Student: The target is a bacterial DUF2147 domain-containing protein: MKKLGLILALMAFSCVSYAQSITEGTWWNEEKTSRVQFYEQGGKMYGKIVWLSEPTENGKPKVDKNNPKEALKSKPLMGLVFLKGFEKDGEKSWEDGTIYDPRNGKTYSSEMTLVSADQLDVRGYIGISLIGRTSEFTRYKGN

The starting minibinder is: SEEDEAERMIIFLSELRERLLRSPDAGSPETQRLIELILEEAQELFDKYFPDFPFNFYDDDDQ

Computed backbone of the complex, before any changes:
């Protein structure tokens, strides 16, 4: 009975301490046209496209055709790392990152805030953070 | 393009604002008014030239 009680307590503690990181699972963009997987590398946070609602154009995979580097224009949008280099600033925020927009080939400053377990606000901005707009990412709850 | 020029201007206005905030005169009413006007102009440019930012860049044409 003592060993079973301890086992149940350890399991309950593990469940309670099992906080969901933004790197667990994937996230819908606000328009639900893509899903994003976050991952850490070198102590910084990155985000890549892992699903697209329309993955092809004219029967071929969509590519990063407006990338400013010619050698990258033929790379697929699937798997594109478009959120880069975010530094954690507190428990629920990341700053000093960038967001790349493949429609115009431009990179903007970005920051992210975990508003709830299932909502991550991804903000792009120009110059200072006051001049920008926020996109609401939501956690994917699929199978 | 007009969007490229607007982006450059927003960055310039943002930098100017930050310099004014660090200046010895940052606390003066005149400097504070200038800081506010600079931000308002940068915001106006952003609203005019970047109406769909950040945007769904995988399925839609720009407006």
């Amino acid at each position: 009975m003592k060993k079973l009680g301890l086992i149940l307590a350890l399991m309950a503690f593990s469940c309670v301490s099992y906080a969901q990181s933004i790197t667990e699972g994937t996230w819908w963009n606000e328009e639900k046209t893509s899903r994003v997987q976050f991952y850490e590398q070198g102590g910084k946070m990155y985000g890549k496209i892992v699903w697209l609602s329309e993955p092809t154009e004219n029967g071929k995979p969509k590519v990063d055709k407006n990338n400013p580097k010619e050698a990258l224009k033929s790379k697929p949008l699937m798997g594109l790392v478009f959120l880069k280099g975010f530094e954690k600033d507190g428990e629920k925020s990341w700053e000093d990152g960038t967001i790349y927009d493949p429609r115009n080939g431009k990179t903007y400053s970005s920051e992210m805030t975990l508003v709830s377990a299932d909502q991550l606000d991804v903000r792009g901005y120009i110059g200072i953070s006051l001049i920008g707009r926020t996109s609401e990412f939501t956690r994917y709850k699929g199978n | 393009s007009e969007e490229d020029e607007a982006e450059r201007m927003i960055i310039f206005l943002s930098e100017l604002r930050e310099r004014l905030l660090r200046s010895p005169d940052a606390g003066s009413p005149e400097t504070q008014r200038l800081i506010e006007l600079i931000l308002e102009e940068a915001q106006e440019l952003f609203d005019k030239y970047f109406p769909d930012f950040p945007f769904n860049f995988y399925d839609d044409d720009d407006q």

All structures and binding effects here are computed, not measured.

Are the binder substitutions F to I at position 50 and F to A at position 57 tolerated without loss of affinity?

Tutor: No, predicted affinity falls. I50 still meets target I126, but where F57 rests against target F82, D101 and P102, A57 only grazes P102 and nearby aliphatic residues. Losing that ring's packing may be the cost, though the pair cannot be separated.

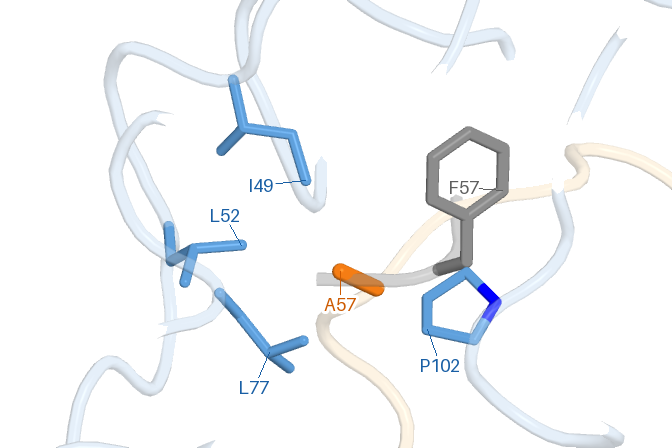
F to A at position 57 near target I49, L52, L77 and P102, with the old binder overlaid on the new pose (old side chain gray, new orange, target blue). In every panel, a dashed line is a polar contact in that particular model; a bond that most other predictions lack is treated as absent in the text.

Student: Where does S to L at position 14 with A to L at position 42 stand against the start?

Tutor: Far behind in predicted binding. Originally, S14 lies against target G127 and I128, and A42 against target I131. Leucines may crowd these spots, but the mutant has no reliable placement to confirm it.

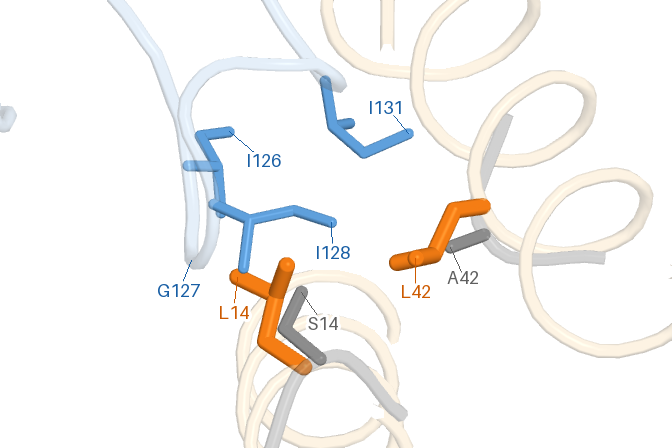
S to L at position 14 and A to L at position 42, overlaid on the earlier pose beside target I126, G127, I128 and I131.

Student: Does L to Y at position 39 with F to V at position 53 make a weaker or stronger partner?

Tutor: Weaker, the predictions suggest. Y39 keeps leucine's contacts with target L130 and I131, whereas V53 no longer reaches target Y125 and I126. Valine may be too short to fill the ring's space.

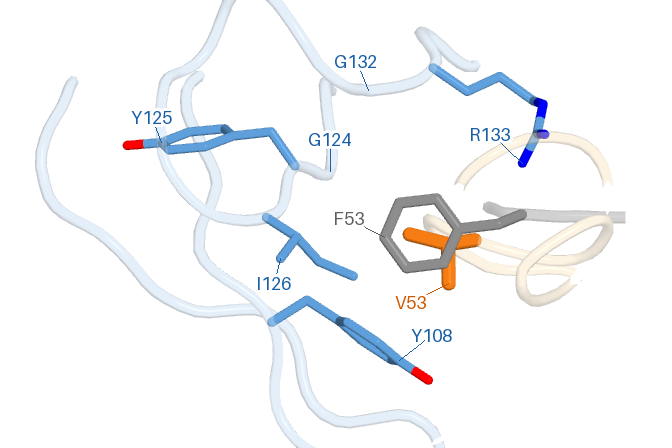
F to V at position 53, with target Y108, Y125, I126 and R133.

Student: Is the mutant with Q to M at position 43 and P to L at position 51 predicted to bind more strongly?

Tutor: No, it appears comparable, so the starting design stays. M43 only brushes target I131, which glutamine leans on, while L51 gains a backbone hydrogen bond to target R133. These changes may offset each other.

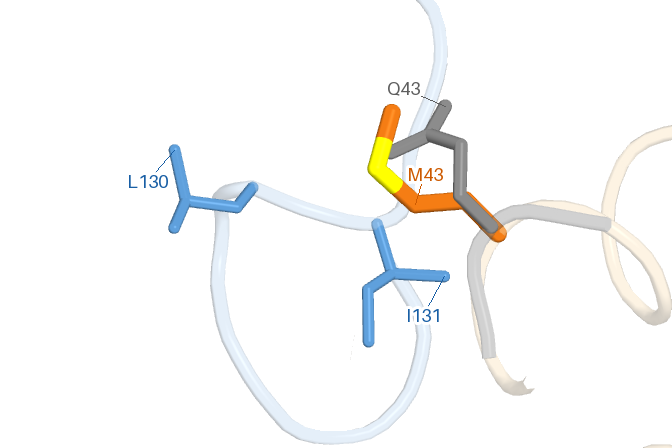
Q to M at position 43, beside target L130 and I131.

Student: Are I to D at position 11 and F to L at position 57 tolerated?

Tutor: No, modelled affinity drops. D11 trades packing against target I126 for a hydrogen bond to the target's G127 backbone, and L57 keeps target F82 and P102 but loses D101. Reduced nonpolar contact at either site could be responsible.

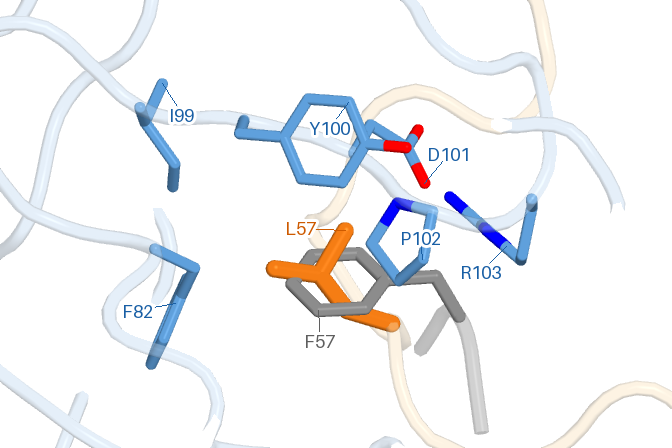
F to L at position 57, with target F82, D101 and P102.

Student: Where does I to R at position 11 with A to G at position 42 stand?

Tutor: Ahead of the start in predicted binding, so both carry forward. R11 keeps isoleucine's contact with target I126, plausibly through its long aliphatic stem, while G42 has less contact with target I131 than alanine does. The helix may settle differently, since binder Q43 now hydrogen-bonds to the target's G132 backbone and binder D47 forms a salt bridge with target R133.

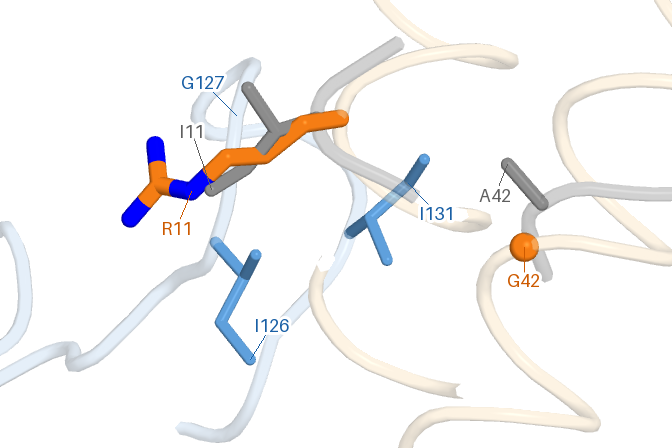
I to R at position 11 and A to G at position 42, with target I126, G127 and I131.

Student: Does F to L at position 50 with F to V at position 53 weaken or strengthen binding?

Tutor: It is predicted to weaken it, relative to the best design so far. Both phenylalanines touch target Y108 and make backbone hydrogen bonds to target R133. Their replacements lose these contacts, meeting target K106 and E31 instead, which suggests the rings help seat the loop.

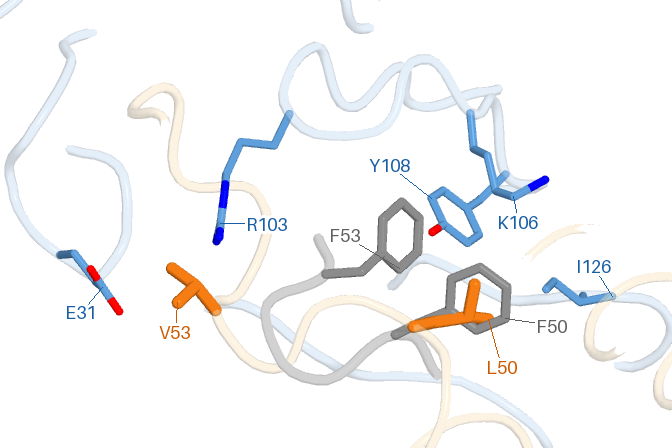
F to L at position 50 and F to V at position 53 near target E31, K106 and Y108, with the old binder overlaid on the new pose.

Student: Is S to N at position 14 with P to D at position 51 predicted to improve binding?

Tutor: No, binding appears far weaker. S14 hydrogen-bonds to the target backbone at I128; N14 bonds at I126 instead and loses contact with target G127. D51 gains a backbone hydrogen bond to target R133. Asparagine may fit poorly, though the new charge could also matter.

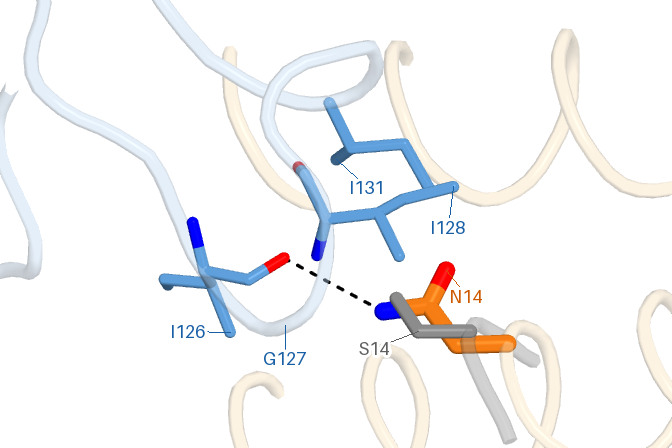
S to N at position 14, with target I126, G127 and I128.

Student: Does affinity survive E to L at position 7 with I to N at position 10?

Tutor: No, predicted affinity falls sharply, and no dependable bound structure emerges. Beforehand, both residues contact target I126, and I10 also meets target I131. Polar asparagine probably suits that greasy patch badly, but its effect is not isolated.

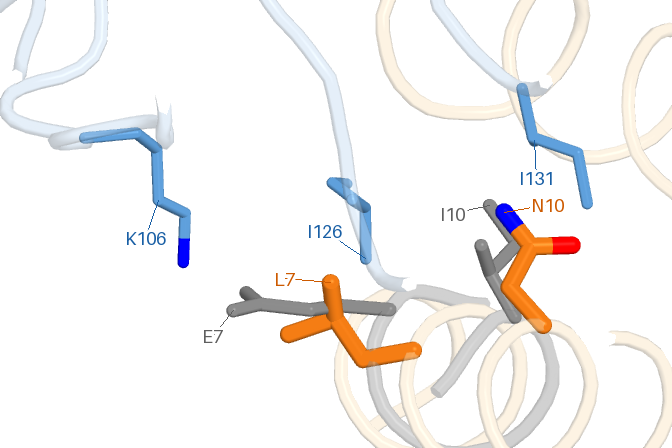
E to L at position 7 and I to N at position 10, with target K106, I126 and I131.

Student: Where does G to L at position 42 with F to N at position 53 stand?

Tutor: Far behind in predicted binding, with its placement uncertain. G42 sits just off target I131, where leucine may again be too bulky. Asparagine would also poorly replace F53's packing against target I99 and Y108.

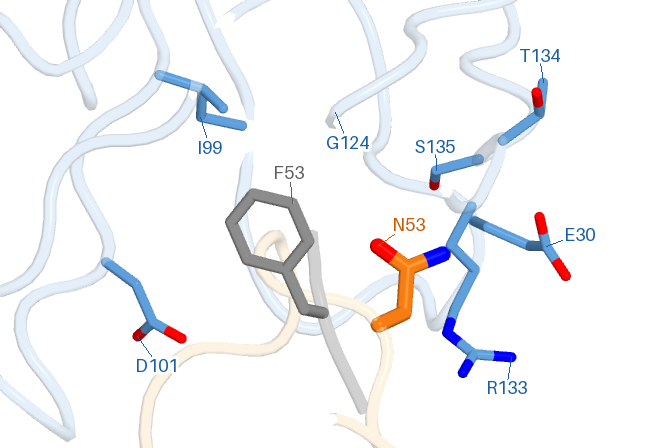
F to N at position 53, with target I99, G124 and R133.

Student: Does D to E at position 52 with F to Y at position 53 make a weaker or stronger partner?

Tutor: Neither, by prediction, and the pair is not kept. E52 still touches target R103 but loses aspartate's salt bridge, and Y53 leaves target I99 and Y108 for E31. The backbone hydrogen bond to target R133 passes from position 53 to 52, perhaps compensating.

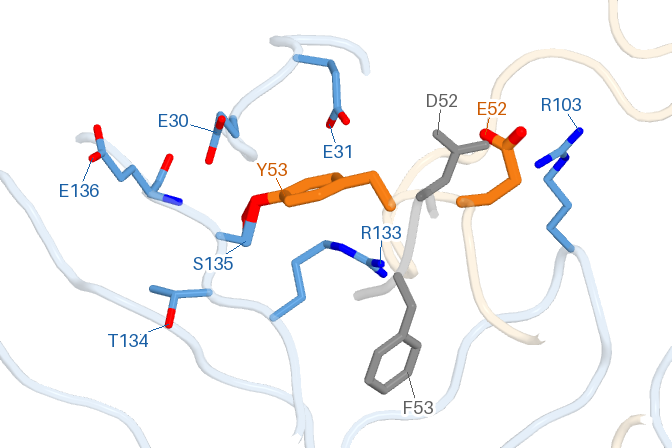
D to E at position 52 and F to Y at position 53, with target E31, R103 and R133.

Student: Is the mutant with R to Y at position 17 and D to Y at position 52 predicted to bind more strongly?

Tutor: Yes, it appears to, and both substitutions carry forward. Y17 keeps target I128 and adds L130. Y52 gives up the salt bridge with target R103 but lies against both R103 and N104. Broader packing by the rings may outweigh the lost charge pair.

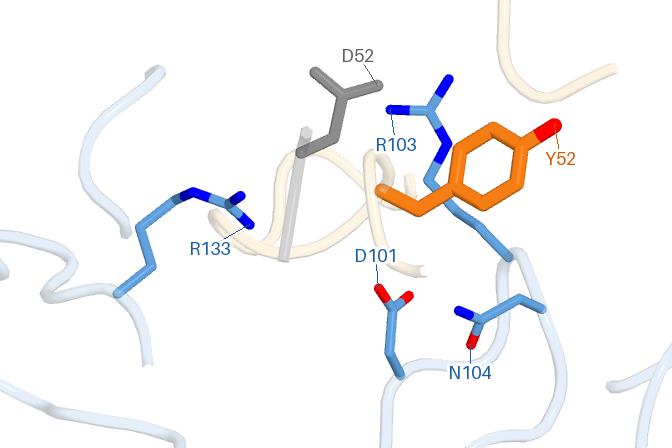
D to Y at position 52, with target D101, R103 and N104.

Student: Are F to L at position 46 and D to E at position 61 tolerated?

Tutor: Yes, with predicted affinity about unchanged, though neither is kept. L46 loses target Y108 and Y125 but retains I126, I131, G132 and R133, which may suffice. Position 61 makes no lasting contact either way.

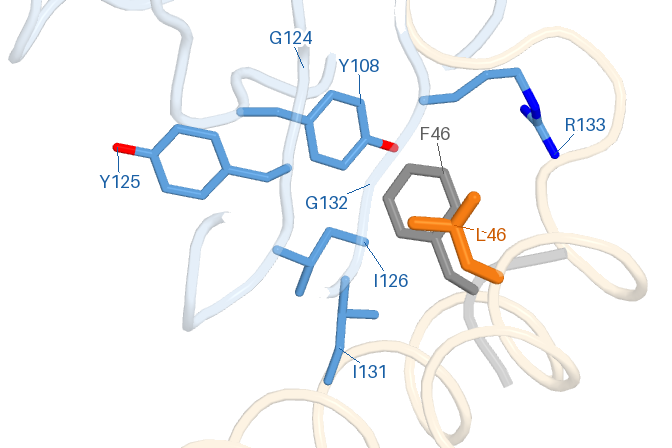
F to L at position 46, with target Y108, Y125, I126 and I131.

Student: Where does F to L at position 53 with D to E at position 60 stand?

Tutor: Level in predicted binding, so the best design so far stays. L53 touches less of the target but retains target Y108 and the backbone hydrogen bond to R133, so a ring seems dispensable here. Neither residue at position 60 steadily engages the target.

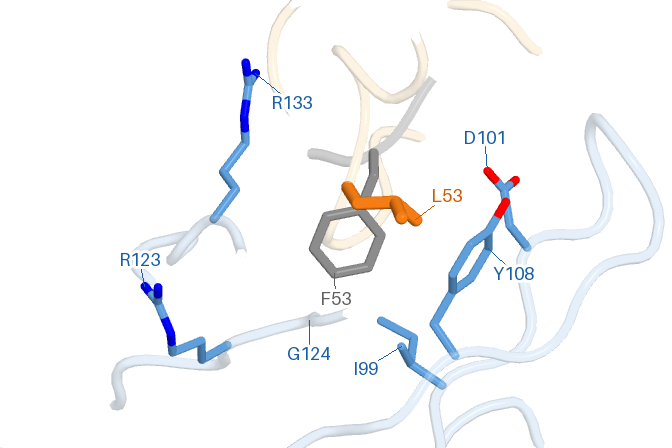
F to L at position 53, with target I99, Y108 and R133.

Student: Does P to W at position 54 with F to G at position 55 make a weaker or stronger partner?

Tutor: Stronger, the predictions suggest, and both are kept. Proline contacts only target R133, whereas W54 also reaches target I99, Y108, G124, S135 and F137 and hydrogen-bonds to R133's backbone. G55 gives up phenylalanine's packing against target I99 and S135, keeps its backbone bond to N29 and adds one to S34. Glycine plausibly makes room for tryptophan to fill this largely hydrophobic pocket.

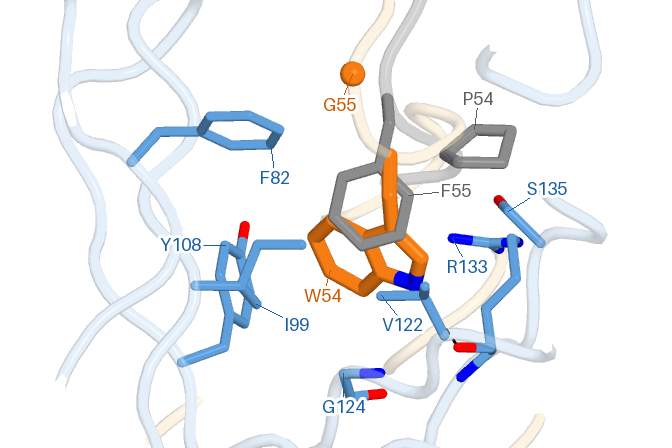
P to W at position 54 and F to G at position 55, with target I99, Y108, R133 and S135.

Student: Is Y to W at position 17 with E to K at position 18 predicted to improve binding?

Tutor: No, it appears comparable, and neither is kept. W17 covers target I128 and L130 as tyrosine does, and position 18 meets target I128 with either charge.

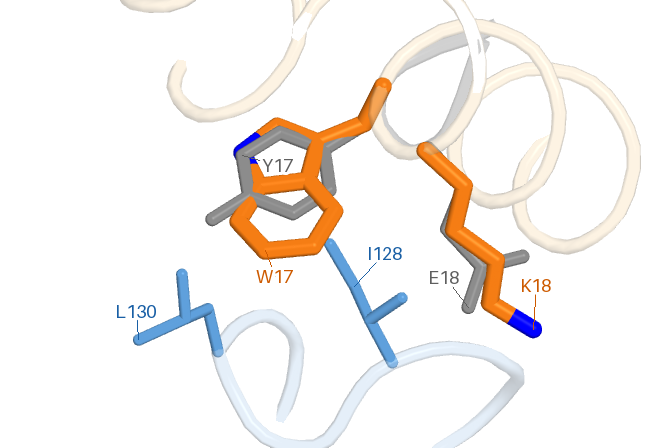
Y to W at position 17 and E to K at position 18, with target I128 and L130.

Student: Which design is best overall?

Tutor: The one carrying R11, Y17, G42, Y52, W54 and G55, with a confidently modelled interface and far better predicted binding than the start: SEEDEAERMIRFLSELYERLLRSPDAGSPETQRLIELILEEGQELFDKYFPYFWGNFYDDDDQ

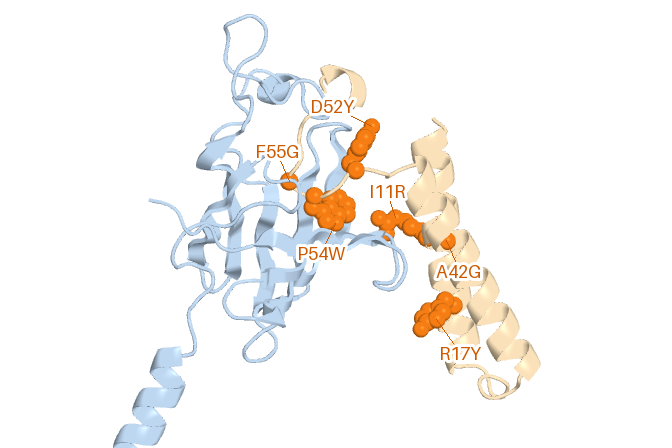
The final complex, with the target pale blue, the binder pale orange and side chains that differ from the start as orange spheres.

Student: What does this target want from a binder?

Tutor: Substitutions come in pairs here, so individual preferences are inferences. Against the target's hydrophobic stretch from I126 to I131, the predictions favor nonpolar binder residues at 10 and 46, a long aliphatic stem at 11, an aromatic at 17, and small residues at 14 and 42.

In the binder's loop, they favor rings at 50, 52 and 57, tryptophan at 54 beside glycine at 55, and backbone hydrogen bonds to target R133. They disfavor enlarging 14 or 42, short polar side chains at 10 or 11, shrinking 50 or 57, and valine or asparagine at 53.